The target is a lysozyme inhibitor LprI N-terminal domain-containing protein from Methyloceanibacter methanicus, or possibly one domain of it: MLIVAWLLSLSVLSANADPEDGPDRLEAANKVIKKKSEELRTRCLENPDIYLPSDAPDYLQGELYERFCWCYGVNSARMGMAELIRKGADGVKSVRTADRYAHAKCYQQAVELGKQQ

The starting binder is an antibody Fv: VH: DVQLQESGPSLVKPSQTLSLTCSVTGDSVSSKSWSWIRKFPGNRLEYMGYVYRSGYVVYNPSLKSRISITRDTSKNQYYLDLNSVTTEDTATYYCANGNLDYWGQGTLVTVSA VL: DIVLTQSPATLSVTPGNSVSLSCRASQSVRSRLHWYQQKSHESPRLLIKFASKLASGIPSRFSGSGSGTDFTLSINSVETEDFGMYFCQQNLTSVWTFGGGTKLEIK

Co-folded model of the target and the binder:
């Protein structure tokens, strides 16, 4: 599902693939990134049993969990878009890797923030 | 200290919209997450939904077609609207913070003709 | 939805004796299981968070144990102020659910 949604996003960017269309291409990419970030964040917020690692500390809930989901959504969307722009449809595997990295990075940041209270 | 207080009608007719207000003191409604819970006759508790700090709301799916939770940061309040009520919606309604460690006093709402 | 089944429905106890209340989940909730007390005409009060952590201001005669699907709230030497309803609640999934409650009453 995530990969199919990214491929649909790629078709929007294909209309603006020419590097010399820089401002228009950047604006289109930013719109896709924003929409995708919101979709990923929503999925994270609605599915904590999927997105919380099994060893997650107890304090990773409520507002801290929300911050984790926002971080994850933004980072996965930005990094995934960067891979699709660079590799086109051949970037699908790299999008999955970027998603896992964004999840791990944002999880680590949320855990550290919770330790500071 | 965070304090929450429910307000609204105690009697609502079937098919109408039940509208409740939670007034929050001791914290900003926009900086935290907040919940609505209800307790039916017979002591069954039901989680209704909560609003995240961002304004995103997660609802109990059993209520999703007729529930709305909103906020007003200028009044430091958040709201419950429950549409198309029936006598089965008669309950004590509680507002609470997101972690459910601060609860309002609760307000009994009776749905009857 | 994760169903939480509490047993017994009613538990009669003489003050000074100890009791254990059961909460069983239909699927694992890990340790994201919490216990609340509600006395007559009061709002629920958090007793135990995350299966075993005593909430602030709660007497040490209360304790919790378990993980996964089986959870226990224990009250060592019940006091007269402890009578009332006890509920378990899970927040692992986005649809938070409560158990049906156990009424603790004087024998």
């Amino acid at each position: 599902m995530l990969i199919v949604a990214w491929l649909l996003s790629l078709s929007v960017l294909s209309a603006n693939a020419d590097p010399e269309d820089g401002p228009d291409r950047l604006e289109a990419a930013n719109k896709v990134i924003k929409k995708k970030s919101e979709e990923l964040r929503t999925r994270c917020l609605e599915n904590p049993d999927i997105y919380l690692p099994s060893d997650a500390p107890d304090y990773l809930q409520g507002e801290l969990y929300e911050r984790f989901c926002w971080c994850y959504g933004v980072n996965s969307a930005r990094m995934g878009m960067a891979e699709l722009i660079r590799k086109g449809a051949d970037g699908v595997k790299s999008v999955r890797t970027a998603d896992r990295y964004a999840h791990a990075k944002c999880y680590q940041q949320a855990v550290e923030l919770g330790k500071q209270q | 200290d965070v304090q929450l207080q429910e307000s609204g009608p105690s009697l609502v007719k079937p098919s109408q919209t039940l509208s409740l207000t939670c007034s929050v003191t001791g914290d900003s409604v926009s900086s935290k997450s907040w919940s609505w819970i209800r307790k039916f006759p017979g002591n069954r508790l039901e989680y209704m939904g909560y609003v995240y700090r961002s304004g995103y709301v997660v609802y109990n799916p059993s209520l999703k077609s007729r529930i709305s939770i909103t906020r007003d940061t200028s009044k430091n309040q958040y709201y419950l609207d429950l549409n198309s009520v029936t006598t089965e919606d008669t309950a004590t309604y509680y507002c609470a913070n997101g972690n459910l460690d601060y609860w309002g006093q609760g307000t009994l709402v009776t749905v009857s003709a | 939805d994760i169903v939480l089944t509490q047993s017994p429905a009613t538990l009669s106890v003489t003050p000074g004796n100890s009791v254990s209340l059961s909460c069983r989940a239909s699927q694992s909730v890990r340790s994201r299981l919490h216990w609340y007390q509600q006395k007559s005409h009061e709002s629920p009060r958090l007793l135990i968070k995350f299966a075993s952590k005593l909430a602030s201001g709660i007497p040490s005669r209360f304790s919790g144990s378990g993980s996964g699907t089986d959870f226990t709230l224990s009250i060592n030497s019940v006091e007269t102020e402890d009578f009332g309803m006890y509920f378990c609640q899970q927040n692992l999934t986005s649809v938070w659910t409560f158990g049906g409650g156990t009424k603790l009453e004087i024998k």

Binder residues carry HC or LC for the heavy or light chain, and unprefixed residues are the target's. Numbering runs sequentially along each chain. All structures and binding effects here are computed predictions, not measurements.

The site is rich in acidic residues. The heavy chain faces two helical patches, one around L45 and E46, the other around E63, E66, R67 and W70. The light chain mostly covers D49 and the loop from L52 to Q61. Each trial edits the best design so far, called the parent.

## Trial 1: CDR-H2 and CDR-L1

The thing to know about HC R53->L, HC S54->N and LC R30->E is that together they greatly weaken predicted binding. In the parent, both HC residues hydrogen-bond to E66, while LC R30 bonds to the backbone of D49, L52 and P53. The variant has no reliable pose, but glutamate cannot donate those backbone bonds and may be repelled by D49.

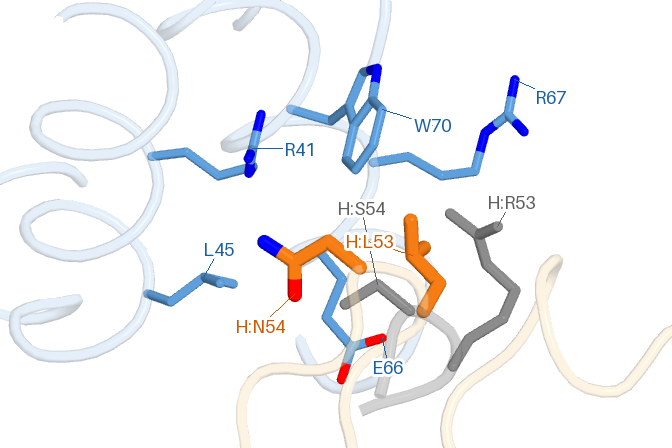
HC S54->N and HC R53->L near E66, R67 and W70, with old side chains gray, new ones orange and target residues blue. Only one of the repeated predictions is pictured each time, with dashes for its possible hydrogen bonds; a bond that most other predictions lack is treated as absent in the text.

## Trial 2: CDR-L2

In the model, LC F50->Y renders the binder much less sticky toward the target. The parent's phenylalanine rests against D58 and Q61. Tyrosine adds only a hydroxyl, yet the binder can no longer be placed with confidence. Perhaps that group finds no room or no bonding partner.

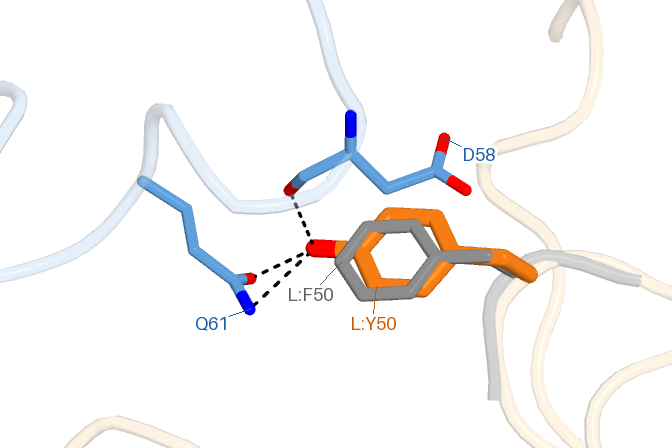
LC F50->Y beside D58 and Q61.

## Trial 3: CDR-H1 and CDR-L1

HC K32->R with LC R32->Y, assessed against the target, gives a large loss in predicted affinity. HC K32 lies against E63, while LC R32 touches L52 and hydrogen-bonds to the backbone of P57 and L60. The new contacts are uncertain, though tyrosine's single hydroxyl would struggle to replace arginine's several donors.

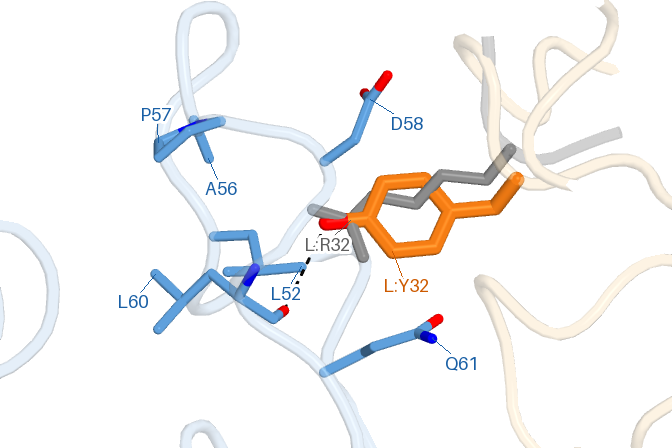
LC R32->Y among L52, P57 and L60.

## Trial 4: CDR-L3

For the modelled complex, LC S94->T is an affinity-reducing change. The serine sits against E46 and hydrogen-bonds to its backbone. Threonine keeps the hydroxyl but adds a methyl that may crowd this close approach, although there is no dependable pose to confirm it.

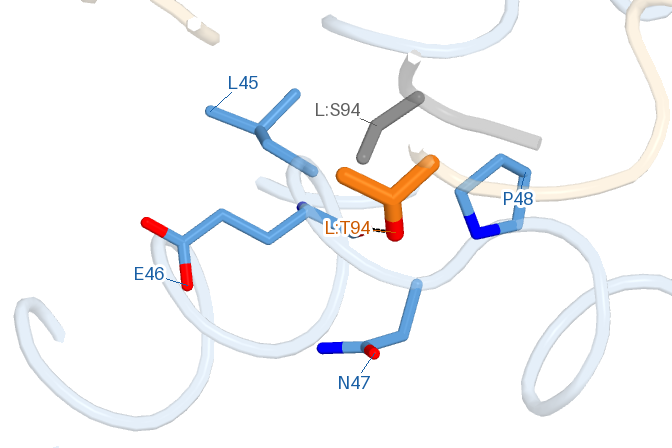
LC S94->T next to E46, N47 and P48.

## Trial 5: CDR-L1

The LC R30->V variant should bind far less tightly than the parent, according to the prediction. No convincing pose emerges. Valine's side chain is short and donates no hydrogen bonds, so this lone edit suggests that arginine's hold on the backbone of D49, L52 and P53 is an anchor.

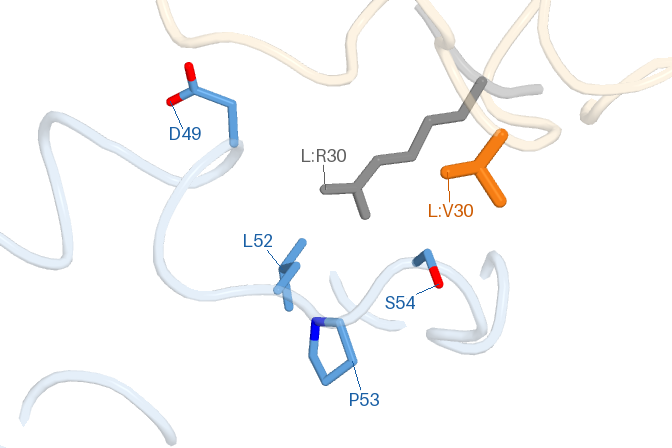
LC R30->V facing D49, L52 and P53.

## Trial 6: CDR-H1 and CDR-H2

The main point about HC S31->R with HC R53->V is that the pair strengthens the predicted interaction. HC R53 sits close to R67, another positive charge. Valine removes that pairing, keeps the backbone hydrogen bond to E66 and packs against E63. Elsewhere, LC R30 gains contact with S54.

HC position 31 only grazes E63 before and after, so charge relief at HC position 53 is a plausible explanation, but neither edit is tested alone. Both carry forward.

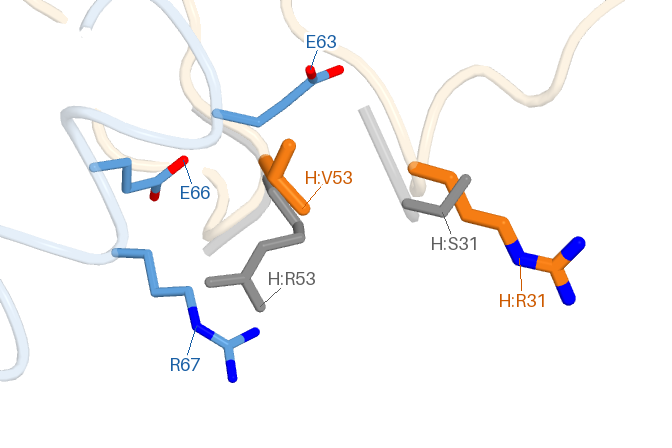
HC R53->V and HC S31->R near E63, E66 and R67.

## Trial 7: CDR-H2, CDR-L2 and CDR-L3

Together, HC Y50->F, LC F50->P and LC S94->R leave the modelled binder far less sticky. Its placement becomes uncertain. HC Y50 merely brushes G62 in the parent, whereas the LC edits remove the ring lying on D58 and Q61 and the small hydroxyl bonded to E46. Either loss could matter.

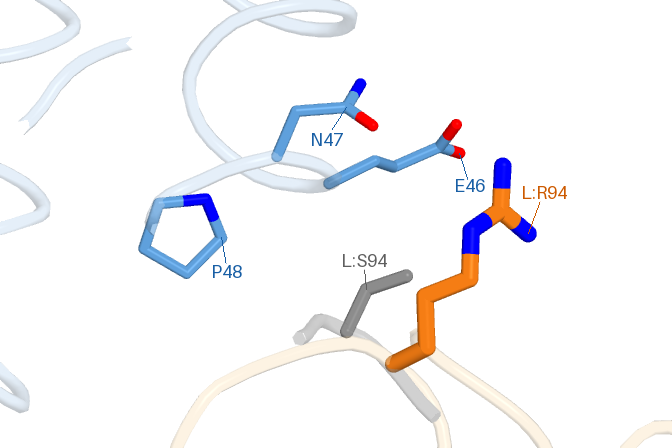
LC S94->R beside E46, N47 and P48.

## Trial 8: CDR-H1 and CDR-H2

The variant with HC K32->Y and HC Y56->I shows a loss in computed affinity. HC Y56 spreads over T42, L45 and E46 and hydrogen-bonds to E46. Isoleucine touches R41 and L45 and gives up that bond, a likely cost. HC position 32 stays marginal. HC V58 picks up E46, but HC S54 loses W70 and LC R30 loses the target's S54.

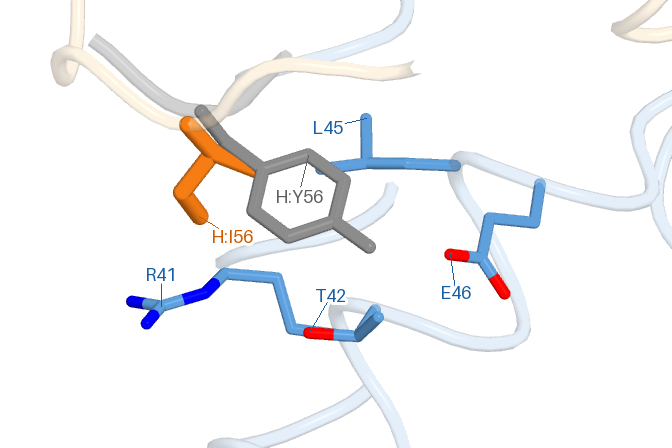
HC Y56->I against R41, T42, L45 and E46.

## Trial 9: CDR-H2

For the binder in complex, HC Y56->M with HC V58->L is predicted to be roughly affinity-neutral. Methionine keeps T42 and L45 but lets go of E46, while leucine packs against E46, which valine hardly reaches. A loss and a gain may be cancelling. LC R30 again slips off S54, and the parent stays.

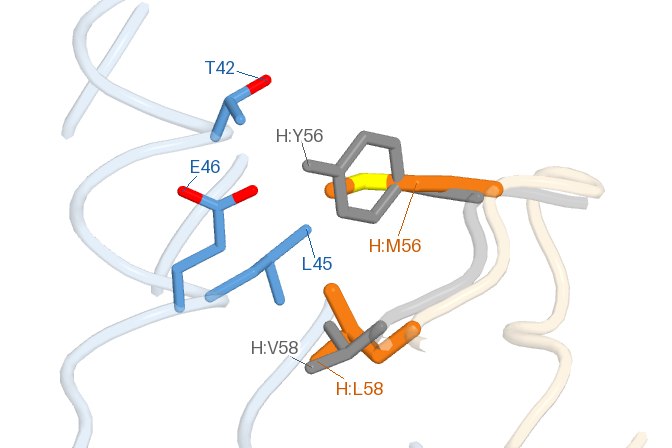
HC Y56->M and HC V58->L alongside T42, L45 and E46.

## Trial 10: CDR-H1, CDR-H2 and CDR-L3

The variant carrying HC S33->E, HC S54->R and LC V95->I is expected to bind more tightly than the parent. Where HC S33 now only skims E63, glutamate packs against G62 and E63 and hydrogen-bonds to the E63 backbone. That reach may outweigh having two acids close together.

HC R54 trades serine's side-chain bond to E66 for packing, keeping the backbone bond and the W70 contact. LC position 95 makes no lasting contact either way. All three edits carry forward, their separate contributions unknown.

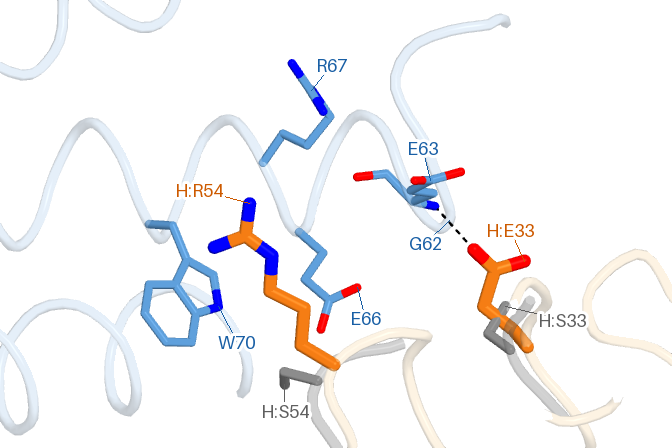
HC S54->R and HC S33->E with G62, E63, E66 and W70.

## Trial 11: CDR-H2, CDR-L2 and CDR-L3

What to know about HC Y52->W, LC F50->V and LC S94->R is that they sharply weaken the computed interaction. HC Y52 fits against L45, G62 and E66, where tryptophan may be too bulky. With no trustworthy pose, and two sensitive LC positions also changed, that remains a guess.

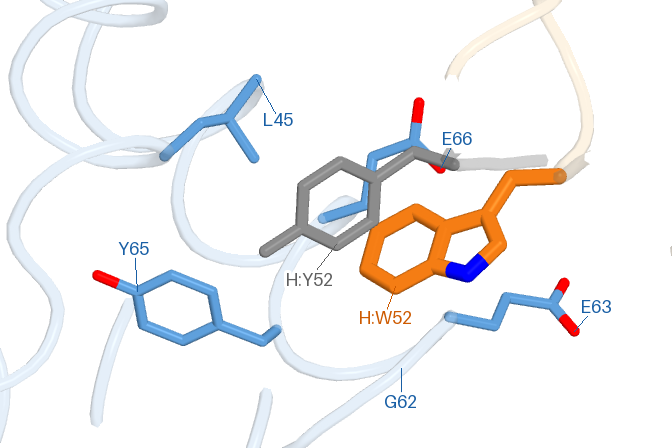
HC Y52->W among L45, G62 and E66.

## Trial 12: CDR-H1 and CDR-L3

HC E33->N and LC L92->N make the binder much less sticky in the prediction. The parent's glutamate reaches G62 and E63, and its leucine leans on D49. Asparagine is shorter than the first and more polar than the second, so both contacts may suffer, but the new arrangement is unresolved.

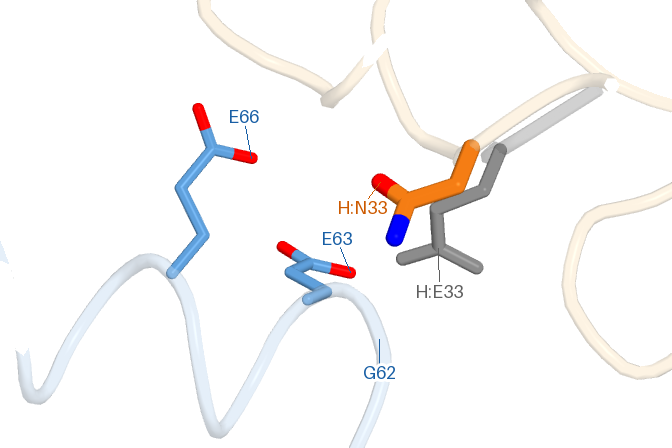
HC E33->N near G62, E63 and E66.

## Trial 13: CDR-H1, CDR-H2 and CDR-L1

HC E33->H, HC V53->K and LC R30->L, evaluated together, bring a steep drop in predicted affinity. The pose is unreliable, but each edit has a possible cost. Histidine replaces the glutamate bonded to E63, lysine returns positive charge near R67, and leucine cannot make arginine's bonds to the target backbone.

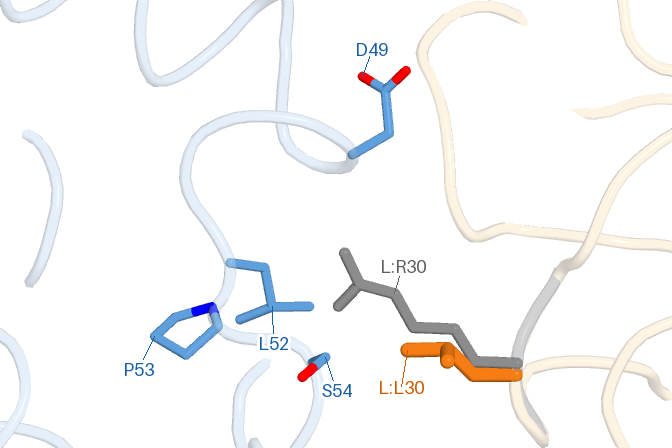
LC R30->L overlaid on the parent's pose, with D49, L52 and P53.

## Trial 14: CDR-H2

In the computed complex, HC V58->L is an affinity-enhancing change. Valine only just reaches L45, while leucine, one carbon longer, packs against E46. This supports the idea that the methionine in trial 9 masks a gain, although the parent differs there. The edit carries forward.

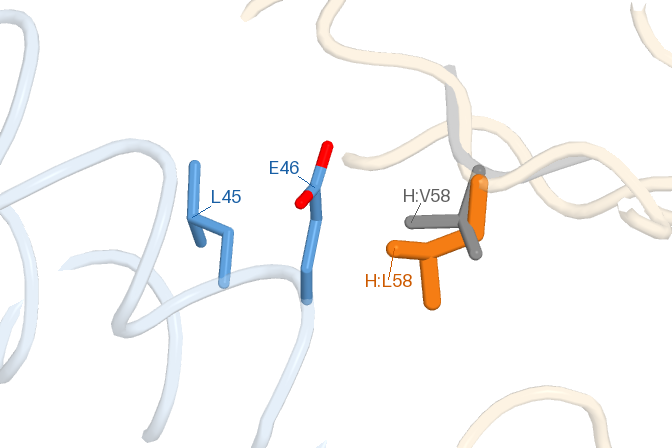
HC V58->L beside L45 and E46.

## Trial 15: CDR-H2 and CDR-L1

With HC R54->Y, HC L58->Y and LC R32->K, the binder is expected to hold the target far less tightly than the parent. Rigid rings replace the side chains lying on E66, W70 and E46, and lysine may not bridge the P57 and L60 backbone as arginine does. No clear pose separates these possibilities.

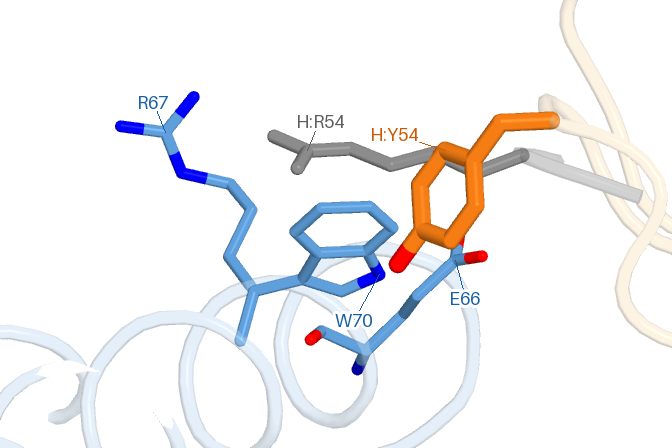
HC R54->Y overlaid on the parent's pose, with E66, R67 and W70.

## Trial 16: CDR-H2 and CDR-L1

The upshot of HC Y50->W with LC R30->W is a much weaker predicted interaction. The model settles on no firm placement. Tryptophan adds bulk where HC Y50 grazes G62, and its single side-chain donor is unlikely to match LC R30's bonds to D49, L52 and P53.

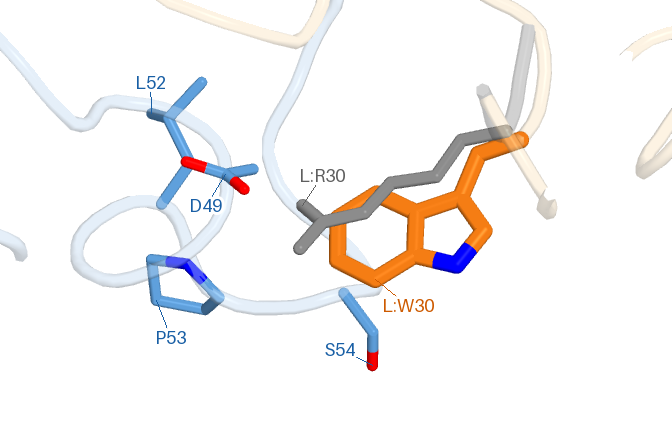
LC R30->W overlaid on the parent's pose, with D49, L52 and P53.

## The resulting design

The best design comes from trial 14: VH: DVQLQESGPSLVKPSQTLSLTCSVTGDSVSRKEWSWIRKFPGNRLEYMGYVYVRGYVLYNPSLKSRISITRDTSKNQYYLDLNSVTTEDTATYYCANGNLDYWGQGTLVTVSA VL: DIVLTQSPATLSVTPGNSVSLSCRASQSVRSRLHWYQQKSHESPRLLIKFASKLASGIPSRFSGSGSGTDFTLSINSVETEDFGMYFCQQNLTSIWTFGGGTKLEIK

It carries HC S31->R, HC S33->E, HC R53->V, HC S54->R, HC V58->L and LC V95->I. It is predicted to bind far better than the start, with a confidently modelled interface.

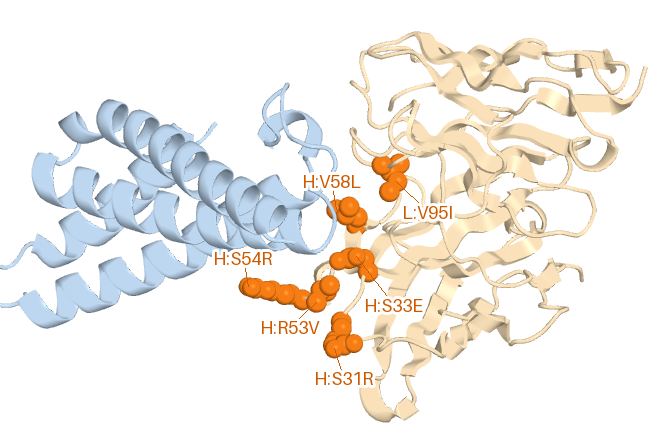
The whole final complex, with the target pale blue, the binder pale orange and side chains that differ from the start as orange spheres.

## What this target wants

On the light chain, the predictions favor arginines that hydrogen-bond to the target's backbone. The case is strongest for LC R30, since LC R32 is only edited alongside other residues. They also favor phenylalanine at LC position 50 and serine at LC position 94, where even conservative edits cost predicted affinity. Untested contacts complete this side: LC K53 forms a salt bridge with D58, LC T93 joins LC L92 against D49, and LC N91 and HC N99 bond to Q61.

On the heavy chain, the predictions favor side chains that reach the helices: leucine at HC position 58 and, on evidence from combined edits, HC E33, HC V53 and HC R54, with HC Y52 and HC Y56 retained over L45. Charge alone is a poor guide, as the best design puts HC E33 near E63 and HC R54 near R67. The modelled route to tighter binding is to improve heavy-chain packing while avoiding edits that strip the light chain's hydrogen-bond donors or reshape its close contacts.